The binder, a 114-residue nanobody, covers a mostly helical patch on ribonuclease VapC from an unclassified Sulfurimonas, together with neighbouring loop residues. The patch mixes exposed leucines and isoleucines with polar and charged side chains. All structures and binding outcomes here are computational estimates, and none has been measured.

Target sequence: MALLIDTCIIIDYLRGNSKIDLSKEEILINPVVELEILQGVRNKREQKDALRLMESFGHLEYSTQCFNLAKILILRYSLSHSLKLPDALIAASCLIYDLPLWTYNTKDFAYIEGMRIYQEGNDDGK

Starting nanobody: QVQLVESGGGLVQAEGSLRLSCLVSGDVRYVIFIGWYRQAPGKQREFVARIVFGDVINYADSVRGRFTISKDNSKKTLYLQMGSLQPEDTAVYYCRLDSLEDYWGQGTQVTVSS

Here is the predicted structure of the unmutated complex.
Amino acid sequence: MALLIDTCIIIDYLRGNSKIDLSKEEILINPVVELEILQGVRNKREQKDALRLMESFGHLEYSTQCFNLAKILILRYSLSHSLKLPDALIAASCLIYDLPLWTYNTKDFAYIEGMRIYQEGNDDGK
Amino acid sequence: QVQLVESGGGLVQAEGSLRLSCLVSGDVRYVIFIGWYRQAPGKQREFVARIVFGDVINYADSVRGRFTISKDNSKKTLYLQMGSLQPEDTAVYYCRLDSLEDYWGQGTQVTVSS
């Protein structure tokens, strides 16, 4: 199953706190997640590890269509739910590419209708 | 102000077909999606089908392959073509538009007899 993976999970993995099973799921990132990972590393060693790890992921393009939807999501949810720019950009990719999102921050996305949140060991999404 | 008016519901035999319409009026900018939801007696309202910004179409697993969602922007109308209908498809069907606010129609009853 293909899924978009959020920054928090990758950072946790790089620091030895979780394990991604690449043989079980097709892992995708968009440019927003990629840049957040690279901005979030603490030193050159983590930077090299992050770059190598992301070579094994699928990389989605970030289209004008995704940016336009992210704008609408911000208009819809920024004042009511404090939707932040990176999350809007990530959600837009999920909606446009019809992908579930794997994230620890489920409540940052769950209020967005149409978002599917991936659950480890349970792939029936919804 | 946006208004949604469903039509096309009714009584139909199992394995039959029905086409629902949703007329959209008002200024519809900044649309995230437009779609169909349904609520059977004693059950929670559930997703059926939607057209997301950029014309991406999603279906609930229970209707995939049997139902087809489409729209005609010149007529400001959303459609749901329902085929191979079963008694379990009996519900009130609602049109929903998610934009700067969340808009719902009043619903149209679909009853599938065995």

Numbering runs sequentially along each chain rather than by an antibody scheme. On the target, the patch takes in a helix from Gln65 to Tyr77, helical Leu95 and Ile96, and loop residues Asp98, Glu113, Gly114 and Arg116. Every swap is made in the binder, and each mutant is built on and compared with the template, the best design up to that point.

## Mutant 1: position 33

Swapping phenylalanine 33 to aspartate, in CDR1, is predicted to weaken binding greatly. Phe33 rests against the target's Glu113, whereas the mutant yields no reliable model of the complex. Replacing a ring with a negative charge beside a glutamate probably both removes packing and adds repulsion.

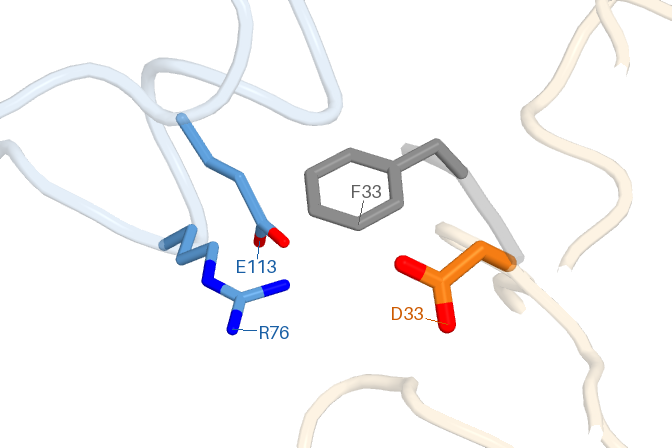
Phenylalanine 33 to aspartate near the target's Arg76 and Glu113, with the old side chain gray, the new one orange and target residues blue. Only one of the repeated predictions is pictured each time, with dashes for its possible hydrogen bonds; some don't hold up in repeat predictions, and the text doesn't count them.

## Mutant 2: position 56

Against the template, the valine 56 to threonine mutant ranks higher for predicted binding. In CDR2, Val56 leans on the target's Ile96, while Thr56 hydrogen-bonds to that residue's backbone. Threonine has much the same shape as valine, so it likely adds a polar anchor without disturbing the fit. This mutant becomes the template.

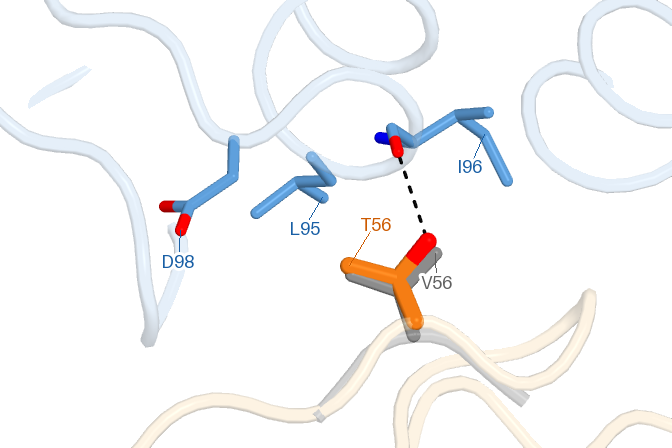
Valine 56 to threonine, with the target's Leu95, Ile96 and Asp98.

## Mutant 3: positions 30 and 54

With tyrosine 30 to proline and glycine 54 to asparagine in place, modelled binding is far weaker. In the template, Tyr30 of CDR1 covers the target's Ile72 and Leu75, and Gly54 of CDR2 grazes its Gln65 and Ile96. The mutant cannot be placed with confidence. Adding a proline or losing a glycine can distort a loop, so either swap could be responsible.

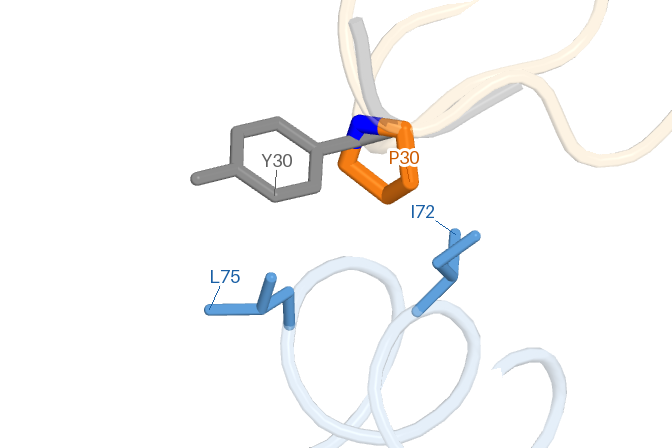
Tyrosine 30 to proline, laid onto the template's pose, with the target's Ile72 and Leu75.

## Mutant 4: positions 53 and 58

Two CDR2 swaps, phenylalanine 53 to tyrosine and asparagine 58 to arginine, together tighten the predicted hold. Tyr53 keeps the ring's contacts with the target's Gln65, Asn68, Leu69 and Ile72. Where Asn58 hydrogen-bonds to the target's Asp98, Arg58 forms a salt bridge, though it also lies against the like-charged Arg116. The binder's Arg50 moves from the target's Glu113 to Gly114, packing there and hydrogen-bonding to the backbone. Neither swap can be credited alone, and both carry forward.

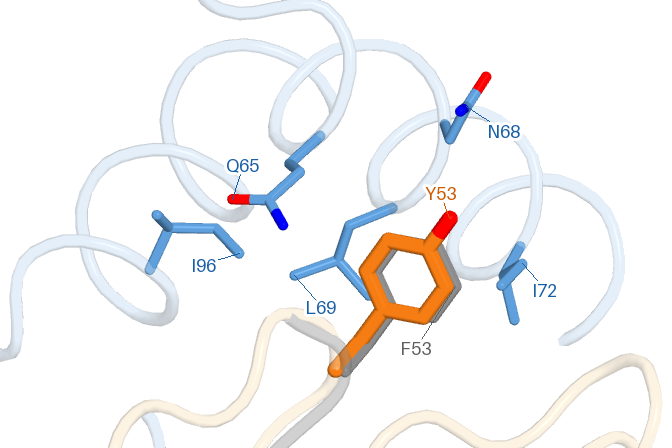
Phenylalanine 53 to tyrosine, with the target's Gln65, Asn68, Leu69, Ile72 and Ile96.

## Mutant 5: position 53

The tyrosine 53 to glycine mutant is expected to be a weaker binder than the template. The ring's packing along the target helix disappears, while the Gly53 backbone and the binder's Asp55 gain hydrogen bonds to the target's Gln65. These apparently do not make up for the lost cover.

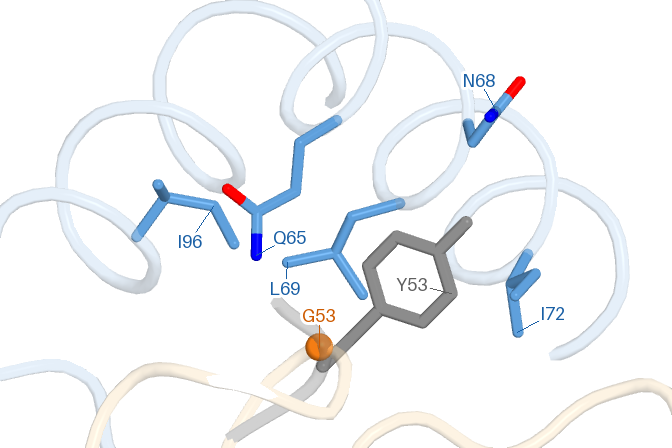
Tyrosine 53 to glycine, with the target's Gln65, Asn68, Leu69, Ile72 and Ile96.

## Mutant 6: position 30

For tyrosine 30 to asparagine, the computed verdict is about neutral. Asn30 still meets the target's Ile72 but no longer reaches Leu75, suggesting that this part of the ring's packing adds little. The template keeps tyrosine.

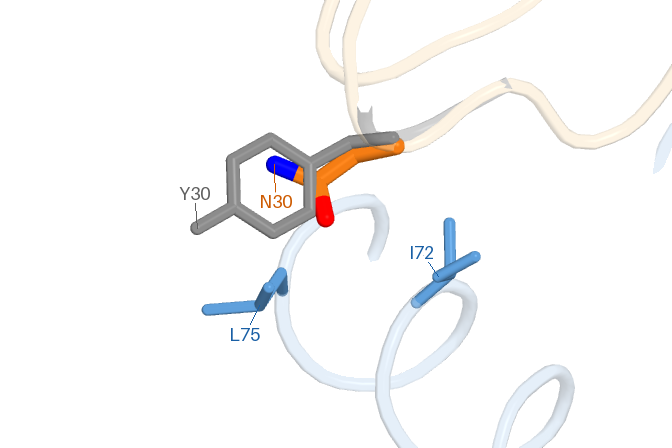
Tyrosine 30 to asparagine, with the target's Ile72 and Leu75.

## Mutant 7: position 100

Swapping leucine 100 to glutamate, in CDR3, leaves predicted binding much as it is. Leu100 sits on the target's Leu75, whereas Glu100 only brushes Arg76 and forms no salt bridge. The binder's Arg50 returns from the target's Gly114 to Glu113. The leucine contact seems dispensable, but the swap is not kept.

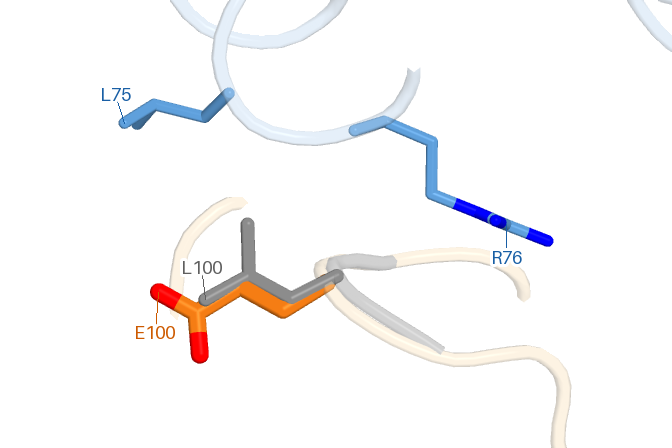
Leucine 100 to glutamate, with the target's Leu75 and Arg76.

## Mutant 8: position 58

Set against the template, arginine 58 to glutamine ranks about equally for modelled binding. The salt bridge to the target's Asp98 goes, as does the like-charge encounter with its Arg116. Gln58 hydrogen-bonds to that aspartate and to the target's Gly114 backbone, and the binder's Arg50 again shifts to Glu113. A neutral hydrogen-bond donor appears to serve as well as a charge. Arginine stays.

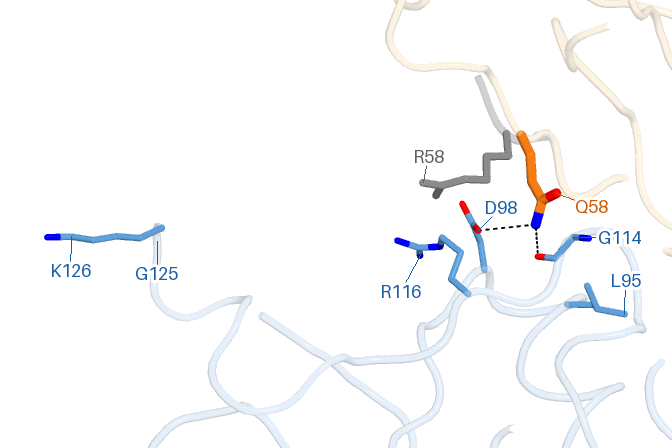
Arginine 58 to glutamine, with target residues including Asp98, Gly114 and Arg116.

## Mutant 9: position 52

With valine 52 to methionine in CDR2, predicted binding is weaker. Both residues touch the target's Leu95, but the binder's Thr56 now packs on the target's Asp98 instead of Ile96, and Arg50 lets go of Gly114. The longer side chain may push its neighbours out of place.

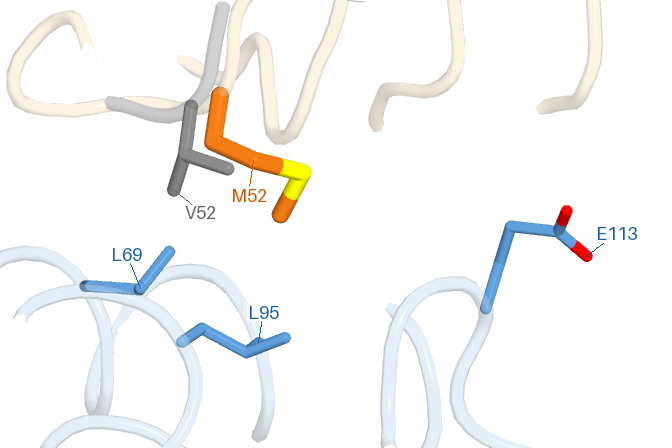
Valine 52 to methionine, with the target's Leu69, Leu95 and Glu113.

## Mutant 10: position 32

Changing isoleucine 32 to leucine, in CDR1, makes the computed hold far looser. Ile32 nestles among the target's Leu69, Ile72, Leu73 and Arg76, while Leu32 retains only Leu73. The binder's Val52 and Arg50 also lose the target's Leu95 and Gly114, respectively. Since these isomers differ in branching, the site seems to select for shape as well as hydrophobicity.

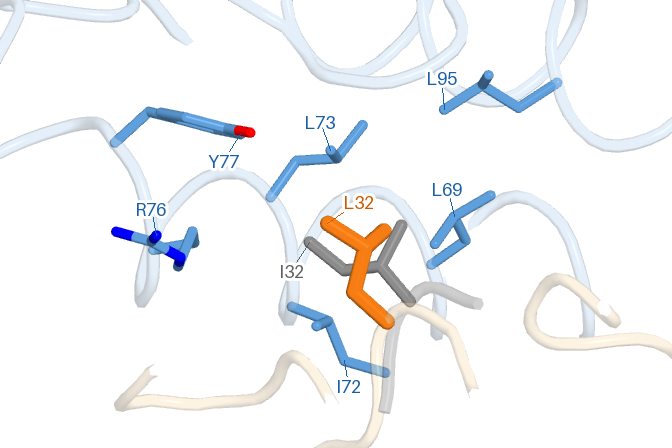
Isoleucine 32 to leucine, with target residues including Leu69, Ile72, Leu73 and Arg76.

## Mutant 11: position 50

The arginine 50 to lysine mutant is predicted to be a far weaker binder. Lys50, in CDR2, hardly reaches the target's Gly114 and lacks arginine's hydrogen bond to its backbone. The binder's framework Tyr37 loses its hydrogen bond to the target's Glu113, and Thr56 its packing on Ile96. Positive charge alone seems insufficient, so arginine's reach and broad hydrogen-bonding tip probably matter.

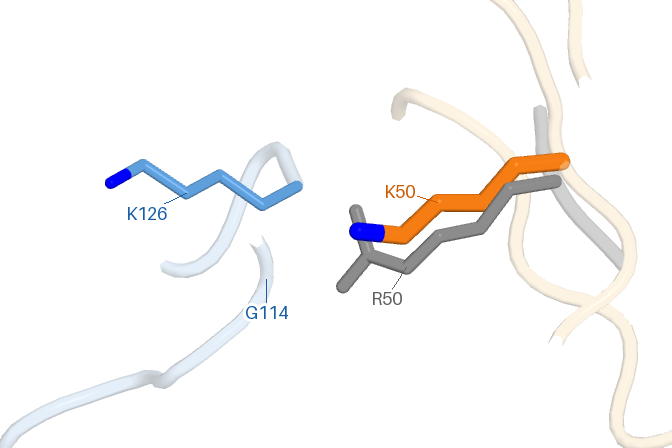
Arginine 50 to lysine, with the target's Gly114 and Lys126.

## Mutant 12: positions 50 and 102

For arginine 50 to isoleucine together with aspartate 102 to phenylalanine, the computed verdict is unfavorable. Ile50 makes no lasting target contact, though the binder's Arg58 takes over the hydrogen bond to the target's Gly114 backbone. Position 102, in CDR3, only skims the target's Arg76 either way. Losing Arg50 is the likelier cause, but the two effects cannot be separated.

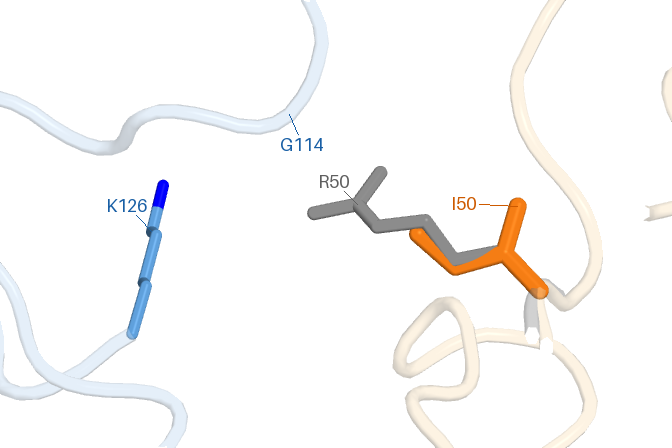
Arginine 50 to isoleucine, with the target's Gly114 and Lys126.

## Mutant 13: position 30

Swapping tyrosine 30 to phenylalanine leaves modelled binding essentially unchanged. The ring still covers the target's Ile72 and Leu75, so the hydroxyl appears unnecessary. The template stands.

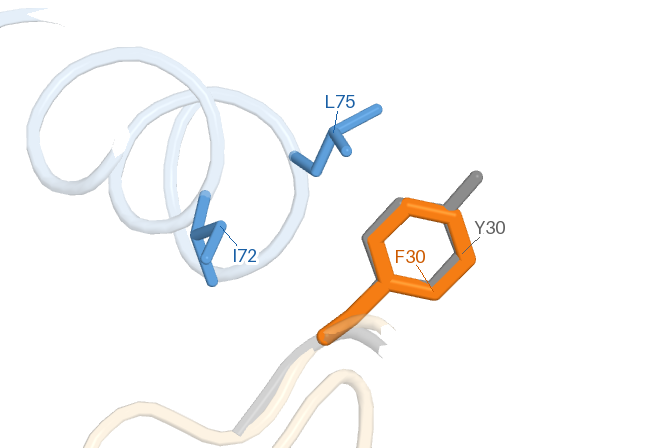
Tyrosine 30 to phenylalanine, with the target's Ile72 and Leu75.

## Mutant 14: position 101

The glutamate 101 to aspartate mutant ranks about level with the template for predicted binding. Both acids, in CDR3, make only glancing contact with the target's Arg76, so shortening the side chain probably has little to disrupt. Glutamate stays.

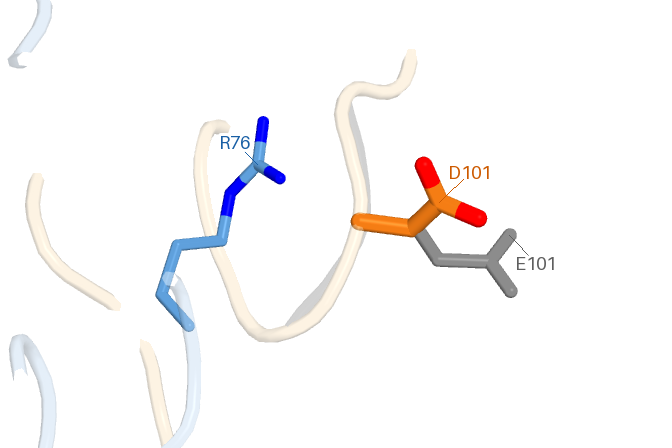
Glutamate 101 to aspartate, with the target's Arg76.

## Mutant 15: position 98

With aspartate 98 to leucine in the binder's CDR3, predicted binding is stronger. The aspartate forms a salt bridge with the target's Arg76, whereas leucine packs against both Arg76 and Glu113. The binder's Leu100 gains packing and a backbone hydrogen bond with Arg76, while Tyr37 loses its hydrogen bond to Glu113 and Arg96 its packing there.

Long charged side chains also offer nonpolar stems. Covering these, and removing an acid near the target's Glu113, may be worth more than the salt bridge. This mutant becomes the template.

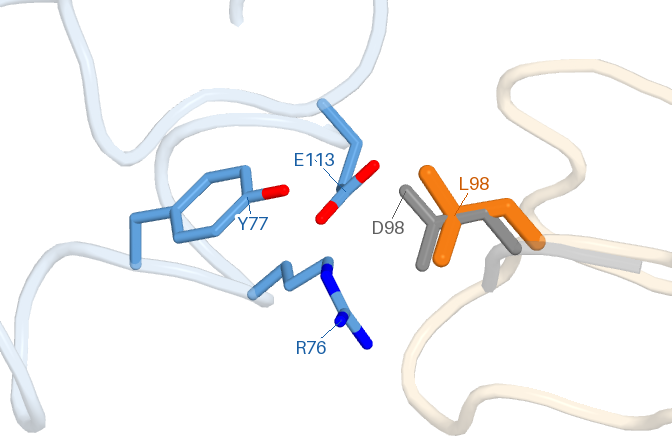
The binder's aspartate 98 to leucine, with the target's Arg76, Tyr77 and Glu113.

## Mutant 16: position 58

Changing arginine 58 to leucine greatly loosens the predicted hold. Leu58 touches the target's Asp98 but can form neither a salt bridge nor a side-chain hydrogen bond, and the binder's Arg50 loses the target's Gly114. Asparagine, arginine and glutamine all give this aspartate a polar partner, which it seems to need.

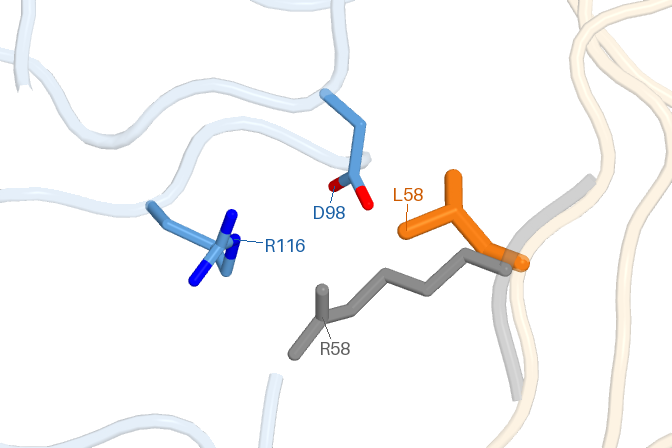
Arginine 58 to leucine, with the target's Asp98 and Arg116.

## Mutant 17: position 30

On the current template, the tyrosine 30 to asparagine mutant is expected to bind about as well as its parent. Asn30 again keeps the target's Ile72 and gives up Leu75, and the binder's Ile32 loses contact with Arg76. Neither loss appears costly, and tyrosine stays.

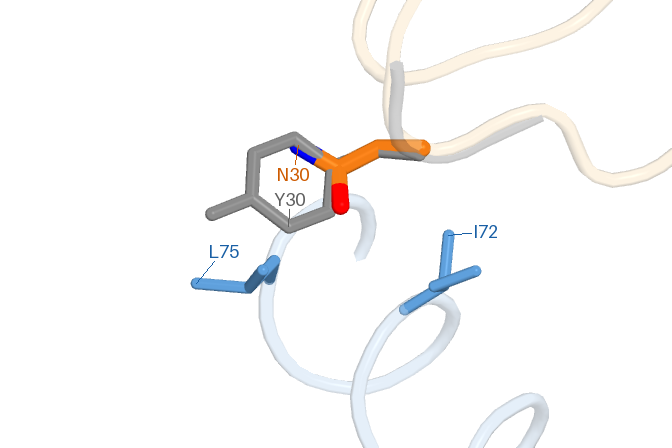
Tyrosine 30 to asparagine on the current template, with the target's Ile72 and Leu75.

## What the target wants

The best design overall is mutant 15, which carries phenylalanine 53 to tyrosine, valine 56 to threonine, asparagine 58 to arginine and aspartate 98 to leucine. It is predicted to bind far better than the starting nanobody, with a confidently modelled interface in which Tyr53 also hydrogen-bonds to the target's Asn68.

Final sequence: QVQLVESGGGLVQAEGSLRLSCLVSGDVRYVIFIGWYRQAPGKQREFVARIVYGDTIRYADSVRGRFTISKDNSKKTLYLQMGSLQPEDTAVYYCRLLSLEDYWGQGTQVTVSS

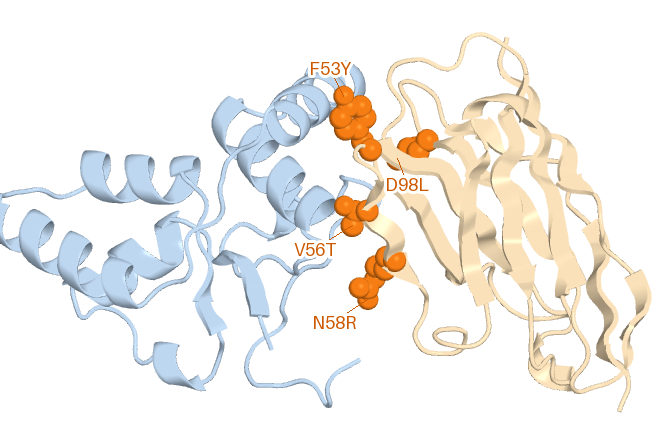
The final complex, with the target pale blue, the binder pale orange and side chains that differ from the start as orange spheres.

The predictions favor closely fitted packing on the target's helices: isoleucine at binder position 32, a compact valine at 52 and an aromatic ring at 53. Around the target's Arg76 and Glu113, they favor the binder's Phe33 and Leu98 over aspartate at either position.

The favored polar anchors are the binder's Thr56 for the target's Ile96 backbone, Arg50 for its Gly114 or Glu113, and arginine or glutamine at 58 for its Asp98. Binder positions 30, 100 and 101 tolerate the single swaps tried.

The predictions argue against leucine at binder position 32, methionine at 52, glycine at 53, leucine at 58, replacing Arg50 even with lysine, and combining Pro30 with Asn54.